Engineer: The target is a LuxR family regulatory protein from Actinomycetes, possibly a single domain: MAYALEESLAPTPPPPANEATAPLTRRERQVADLVARGMTNNEIAAELTISRRTAEGHVEHILTKLGFTSRAQIAAWAARHHEPEARNGSLSAP

The starting binder is a nanobody: QVQLQESGGGSVQAGGSLRLSCVASGSSIIDFLVDWYRQAPGKQRELVAGIGTRGKTEYGDFVKGRFTISRDNAKNTVYLQMDSLKPEDTAVYYCAALNLPYAENDDWYWGHGTQVTVSS

Predicted complex (target, then binder):
């Protein structure tokens, strides 16, 4: 510890990270969205260019973070908190 | 940063047992995924066993119930109990850990490995 007190901390308190709607990390959000699309751990790994072990670890951590026990719960949660990245043009335009 | 140090390797006759330890320093591993991998000469590195933050375990198919992975977060240590060892288990065994809250990619930390030699 450089200081006994962290008095140098700015007046920017950290937001609560463990609420039910607390933000997932960027990677965890990507994984949750892929789970919502029905992808397996192997498919997620291929999509993100990571190992299956890492993809599985993220899914398990998301379950813990959100208080869920199943991938279906992640999918339902992601649908309610989905960022609009599903482009209508990608299916209707070449 | 976390550093991983394996120990417990050595020579044993077939049918024997060894217990490997992976001691972490520099950071708590409570939120880490921790795996044991092995690599024999001329072969690819392969998963032996893994243990998640909630204690969920996974084993390579070749293990067939002979090995048990466990973690003791209070000692910052992961163990691999290896029973009924066979000559084909001869390899360097590596501990690897992934810090899940901060892992965007395969940012695994690796130990230096410990040699396991099983003679017939």
């Amino acid at each position: 510890m450089a200081y006994a007190l962290e008095e140098s901390l700015a007046p920017t308190p950290p937001p609560p990270a463990n609420e039910a709607t607390a933000p997932l990390t960027r990677r965890e959000r990507q994984v949750a969205d892929l789970v919502a699309r029905g992808m397996t751990n192997n498919e997620i790994a291929a999509e993100l260019t990571i190992s299956r072990r890492t993809a599985e670890g993220h899914v398990e951590h998301i379950l813990t973070k959100l208080g869920f026990t199943s991938r279906a719960q992640i999918a339902a949660w992601a649908a309610r908190h989905h960022e609009p990245e599903a482009r209508n043009g990608s299916l209707s335009a070449p | 940063q976390v550093q991983l140090q394996e120990s417990g390797g050595g020579s044993v006759q077939a049918g024997g047992s060894l217990r490997l330890s992976c001691v972490a320093s520099g950071s708590s591993i409570i939120d880490f995924l921790v795996d044991w991998y092995r690599q024999a000469p001329g072969k690819q590195r392969e998963l032996v066993a893994g243990i998640g933050t909630r204690g969920k375990t996974e084993y390579g198919d070749f293990v067939k119930g002979r090995f048990t992975i466990s973690r003791d977060n209070a000692k910052n240590t992961v163990y691999l109990q290896m029973d009924s060892l066979k000559p084909e288990d001869t390899a360097v065994y590596y501990c690897a850990a992934l810090n899940l809250p901060y892992a965007e990619n395969d940012d695994w930390y690796w130990g230096h490995g410990t040699q396991v030699t099983v003679s017939s």

Where do they meet?

Analyst: On a mostly helical surface around target R27 and I50 through H61, numbering each chain sequentially. All structures and binding effects here are computed, not measured.

Engineer: What about W to S at position 108? In CDR3, W108 lies against target R53 and hydrogen-bonds to T54.

Analyst: Predicted affinity is essentially unchanged, so the parent sequence stays. Serine loses both contacts, but new ones, including binder L100 against target H58, may compensate.

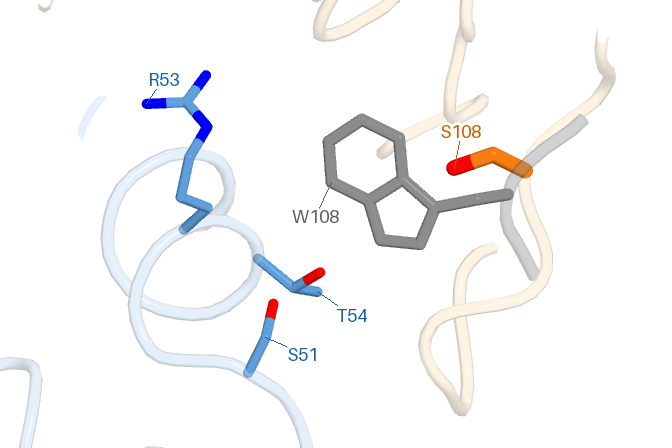
W to S at position 108 near target S51, R53 and T54, with the old side chain gray, the new orange and target residues blue. Dashes in these pictures mark polar contacts in a single prediction; the text counts only contacts that most of the models share.

Engineer: Next are K to S at position 56, E to D at 58 and N to G at 105. The old residues bond to target E56, R52 and R53, and R27, respectively.

Analyst: This variant scores far below the parent sequence, with no reliable placement. Lost polar bonds may matter, but the edits can't be separated.

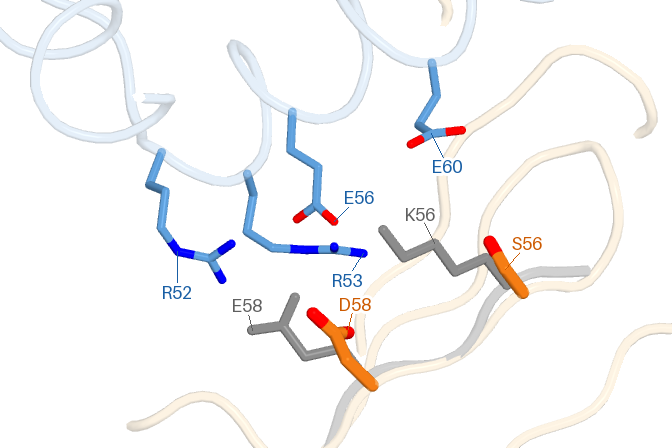
The edits at 56 and 58, overlaid on the parent pose near target R52, R53, E56 and E60.

Engineer: And W to R at position 108, replacing that ring against target R53 and T54?

Analyst: Predicted affinity rises, and this becomes the parent sequence. Arginine keeps the T54 hydrogen bond, which may be its advantage over serine, since both bring the same gains elsewhere.

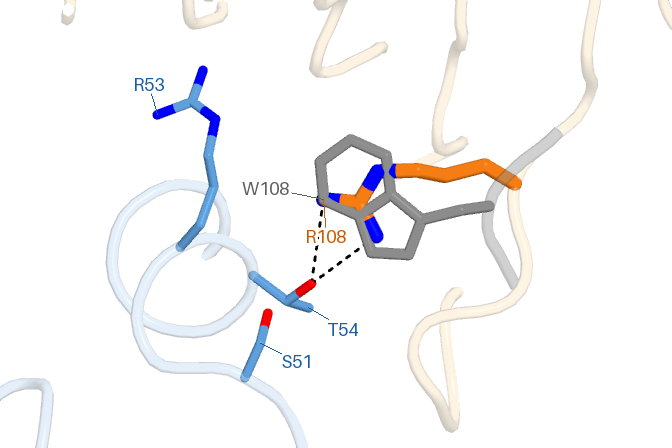
W to R at position 108 near target S51, R53 and T54.

Engineer: What about D to K at position 106? This CDR3 aspartate nestles against target I50 and S51, hydrogen-bonding to S51's backbone and side chain and to T54.

Analyst: Predicted affinity falls sharply, and no dependable pose emerges. A short carboxylate can accept several hydrogen bonds at a helix's start; long, positive lysine probably cannot substitute.

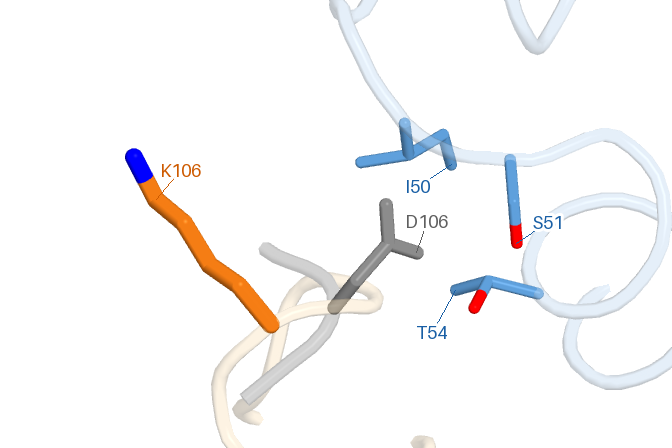
D to K at position 106, overlaid on the parent pose near target I50, S51 and T54.

Engineer: Take L to M at position 33 and E to D at 58. CDR1's L33 rests on target R53, while CDR2's E58 forms salt bridges with R52 and R53.

Analyst: The pair scores above the parent sequence and is carried forward. M33 still rests on R53, and D58 bridges only to R53. The contacts don't explain the gain or show which edit supplies it.

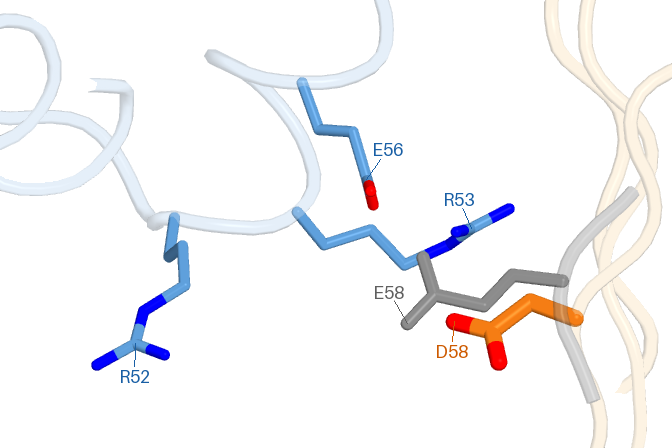
E to D at position 58 near target R52, R53 and E56.

Engineer: How about N to D at position 105, which now only grazes target R27, I50 and T54?

Analyst: Predicted affinity falls, so asparagine stays. Aspartate grazes the same residues, leaving the cause unclear.

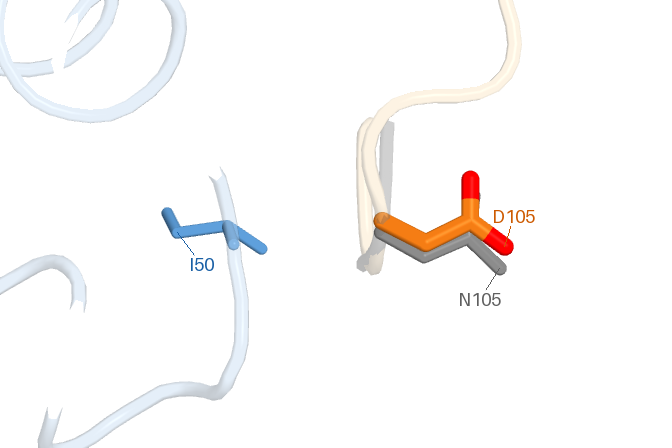
N to D at position 105 near target I50.

Engineer: Consider T to K at position 53, Y to N at 102 and N to L at 105. Binder T53 meets target H61 and hydrogen-bonds to T64, Y102 leans on target T25, and N105 is peripheral.

Analyst: Together they score far below the parent sequence. The pose shifts, K53 and N102 hold no lasting contact, and CDR3 loses backbone bonds to target T25 and R27, plausibly loosening the loop.

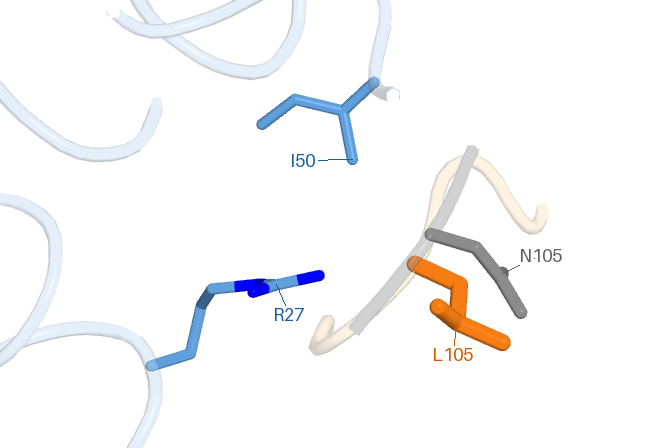
N to L at position 105 near target R27 and I50.

Engineer: Now P to G at position 101, Y to R at 102 and R to F at 108. P101 touches target H61 and bonds through its backbone to T25, Y102 also meets T25, and R108 now just brushes R53 and T54.

Analyst: There is a large fall in predicted affinity. The new residues make little or no contact, and binder A103 loses backbone bonds to target R27 and H58. Removing proline's rigidity may contribute.

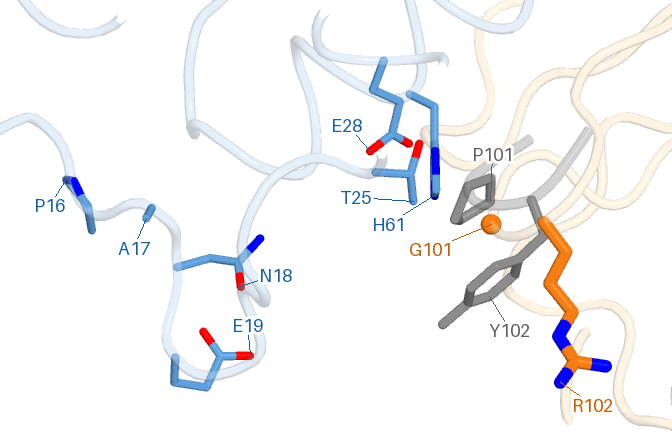
The edits at 101 and 102, with target residues including T25, E28 and H61.

Engineer: What about D to N at position 31 and T to I at 53? Both old residues touch target H61, and the threonine bonds to T64.

Analyst: The variant scores far below the parent sequence. N31 only skims H61. I53 fits against target E60, H61 and T64 but has no hydroxyl to bond with, and CDR3 loses contacts with T25 and R27. Either edit could be responsible.

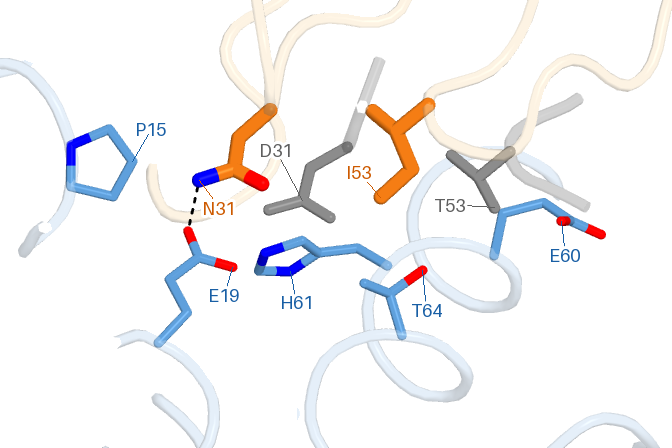
The edits at 31 and 53, with target residues including E60, H61 and T64.

Engineer: And T to Y at position 53 with L to N at 100? Binder T53 meets target H61 and T64, and CDR3's L100 covers G57, H58 and H61.

Analyst: Predicted affinity falls steeply, without a trustworthy pose. Tyrosine's bulk, asparagine's polarity or both could be the cause.

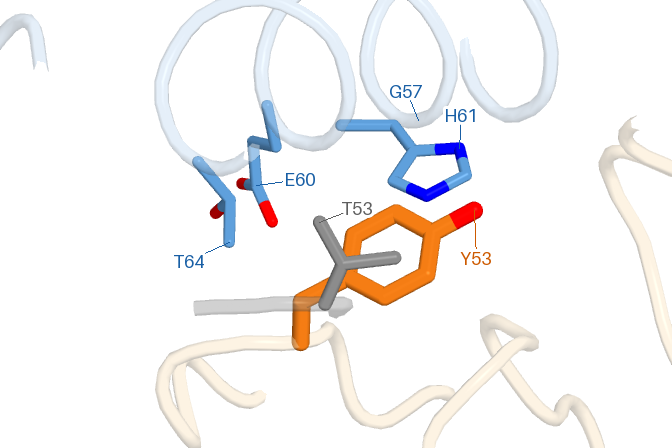
T to Y at position 53 near target G57, E60, H61 and T64.

Engineer: What about D to Y at position 35, where aspartate forms a salt bridge with target R53?

Analyst: It scores far below the parent sequence and has no convincing placement. Tyrosine removes the charge and adds bulk, probably leaving the arginine poorly accommodated.

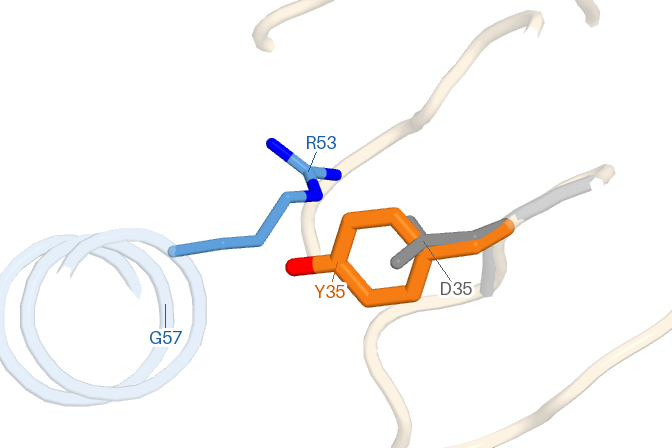
D to Y at position 35, overlaid on the parent pose near target R53 and G57.

Engineer: Next come S to T at position 28, D to E at 31 and K to R at 56. Binder S28 makes no persistent contact, D31 touches target H61, and K56 pairs with target E56 while touching E60.

Analyst: Predicted affinity rises, making this the parent sequence. E31 reaches target K65 for a salt bridge, despite nearby target E28, and R56 bridges both E56 and E60. Binder T28 stays uninvolved. The longer charged side chains plausibly help, though no edit is isolated.

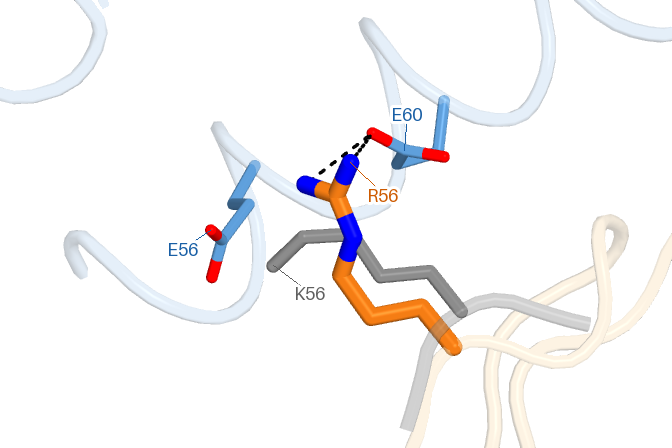
K to R at position 56 near target E56 and E60.

Engineer: And D to E at position 35, the partner of target R53?

Analyst: Predicted affinity holds about level, and aspartate stays. Glutamate preserves the salt bridge, suggesting that charge matters more here than exact length.

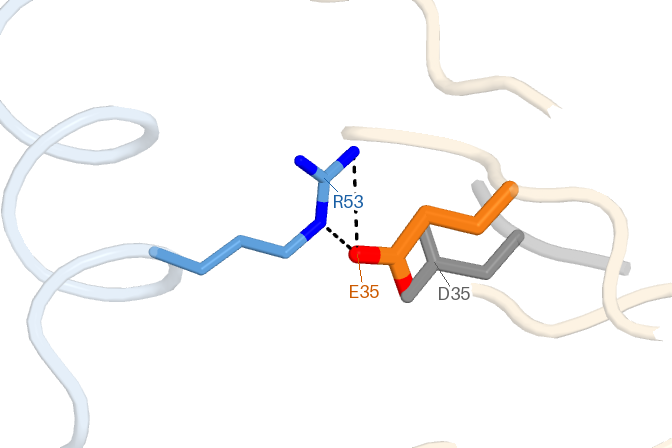
D to E at position 35 near target R53.

Engineer: What of E to Q at position 104 and R to T at 108? E104 holds target R27 by a salt bridge and a backbone bond, and R108 sits near target R53's like charge.

Analyst: These score far below the parent sequence, in a different pose. Q104 merely brushes target T25, and T108 is disengaged. Losing the R27 pairing is a plausible cause, though unproven.

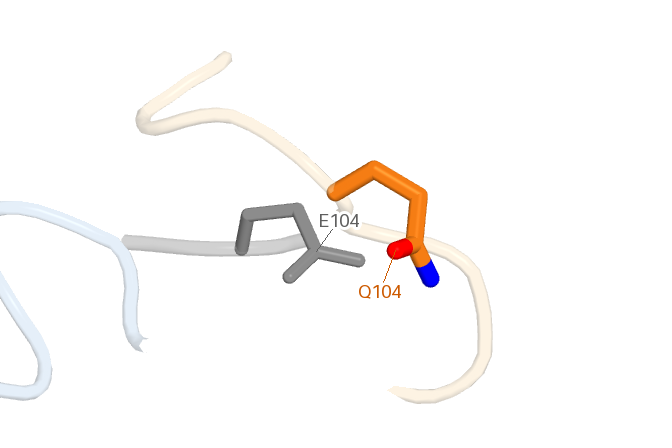
E to Q at position 104, with the old binder overlaid on the new pose.

Engineer: Take E to D at position 31, M to I at 33 and N to D at 105. E31 meets target H61 and K65, M33 rests on target R53, and N105 has only glancing contacts.

Analyst: Predicted affinity falls a long way, and the pose is uncertain. D105 was unfavorable alone; shortening position 31 or adding a branch at 33 may compound that.

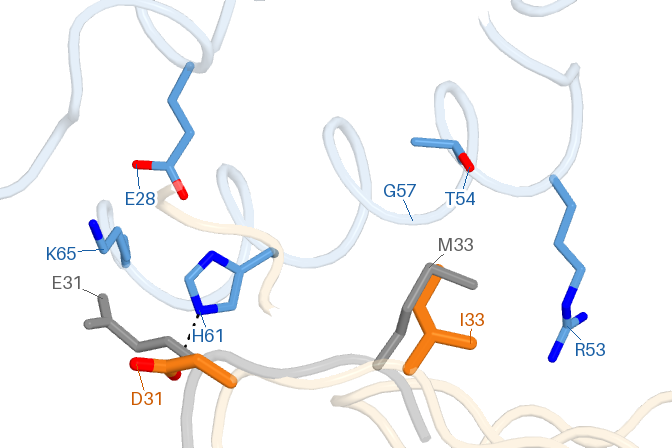
The edits at 31 and 33, with target residues including E28, R53, H61 and K65.

Engineer: How about T to N at position 53, R to M at 56 and D to I at 106? The old residues bond to target T64, E56 and E60, and S51 and T54, respectively.

Analyst: The result scores far below the parent sequence. The binder sits differently, with M56 against a patch including target L24, L66 and W77, and I106 against A76. Replacing several polar anchors probably undoes the original fit.

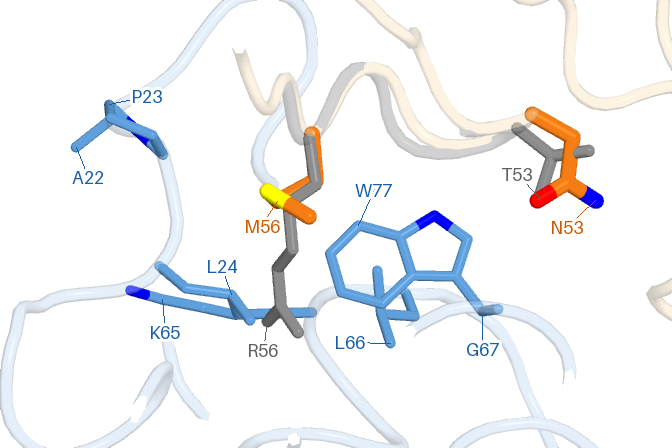
The edits at 53 and 56, with the old binder overlaid on the new pose near target residues including L24, L66 and W77.

Engineer: And L to N at position 100 alone, over target G57, H58 and H61?

Analyst: Predicted affinity falls heavily, with no credible pose. Leucine likely fills the space above glycine and between the histidines, which polar asparagine does poorly. This edit could suffice to explain the earlier loss alongside Y53.

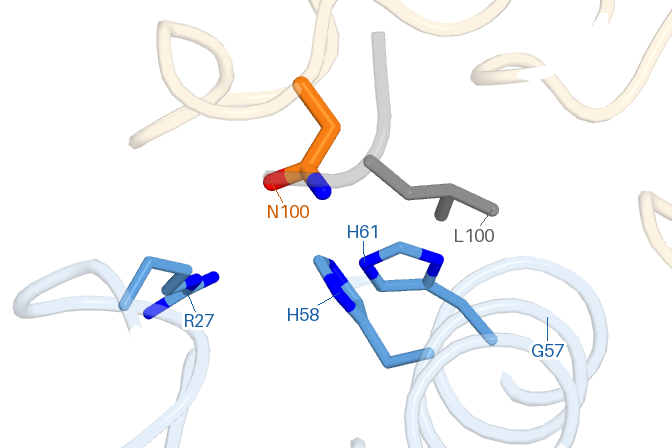
L to N at position 100, overlaid on the parent pose near target R27, G57, H58 and H61.

Engineer: Which design comes out best?

Analyst: The one carrying T28, E31, M33, R56, D58 and R108. It scores far above the start, with a confidently predicted interface: QVQLQESGGGSVQAGGSLRLSCVASGSTIIEFMVDWYRQAPGKQRELVAGIGTRGRTDYGDFVKGRFTISRDNAKNTVYLQMDSLKPEDTAVYYCAALNLPYAENDDRYWGHGTQVTVSS

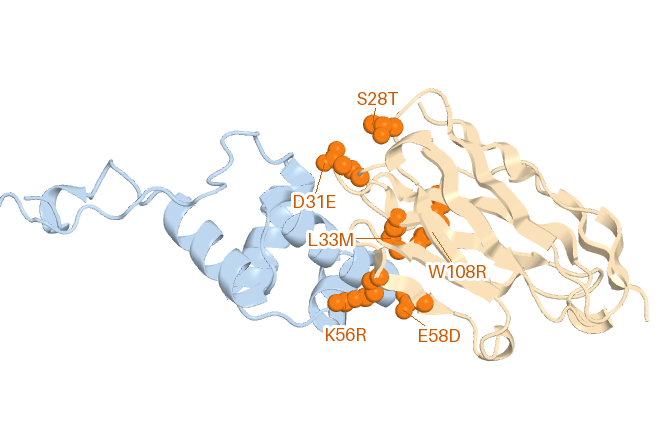
The final complex, with the target pale blue, the binder pale orange and changed side chains as orange spheres.

Engineer: So what does this target want?

Analyst: The predictions favor aspartate or glutamate at binder position 35 for target R53, aspartate at 106 for target S51 and T54, and hydrophobic leucine at 100 over target G57, H58 and H61. Single edits support these, along with arginine at 108 and asparagine over aspartate at 105, though those preferences are less well explained.

Combined edits suggest keeping binder E31 for target K65, R56 for target E56 and E60, E104 for target R27, and M33 and D58 around target R53. They also favor threonine's hydroxyl at binder 53 for target T64, and binder P101 and Y102 beside target T25. Avoid a bulky neutral ring at 35, positive charge at 106, a small polar residue at 100, and stripping several polar anchors at once.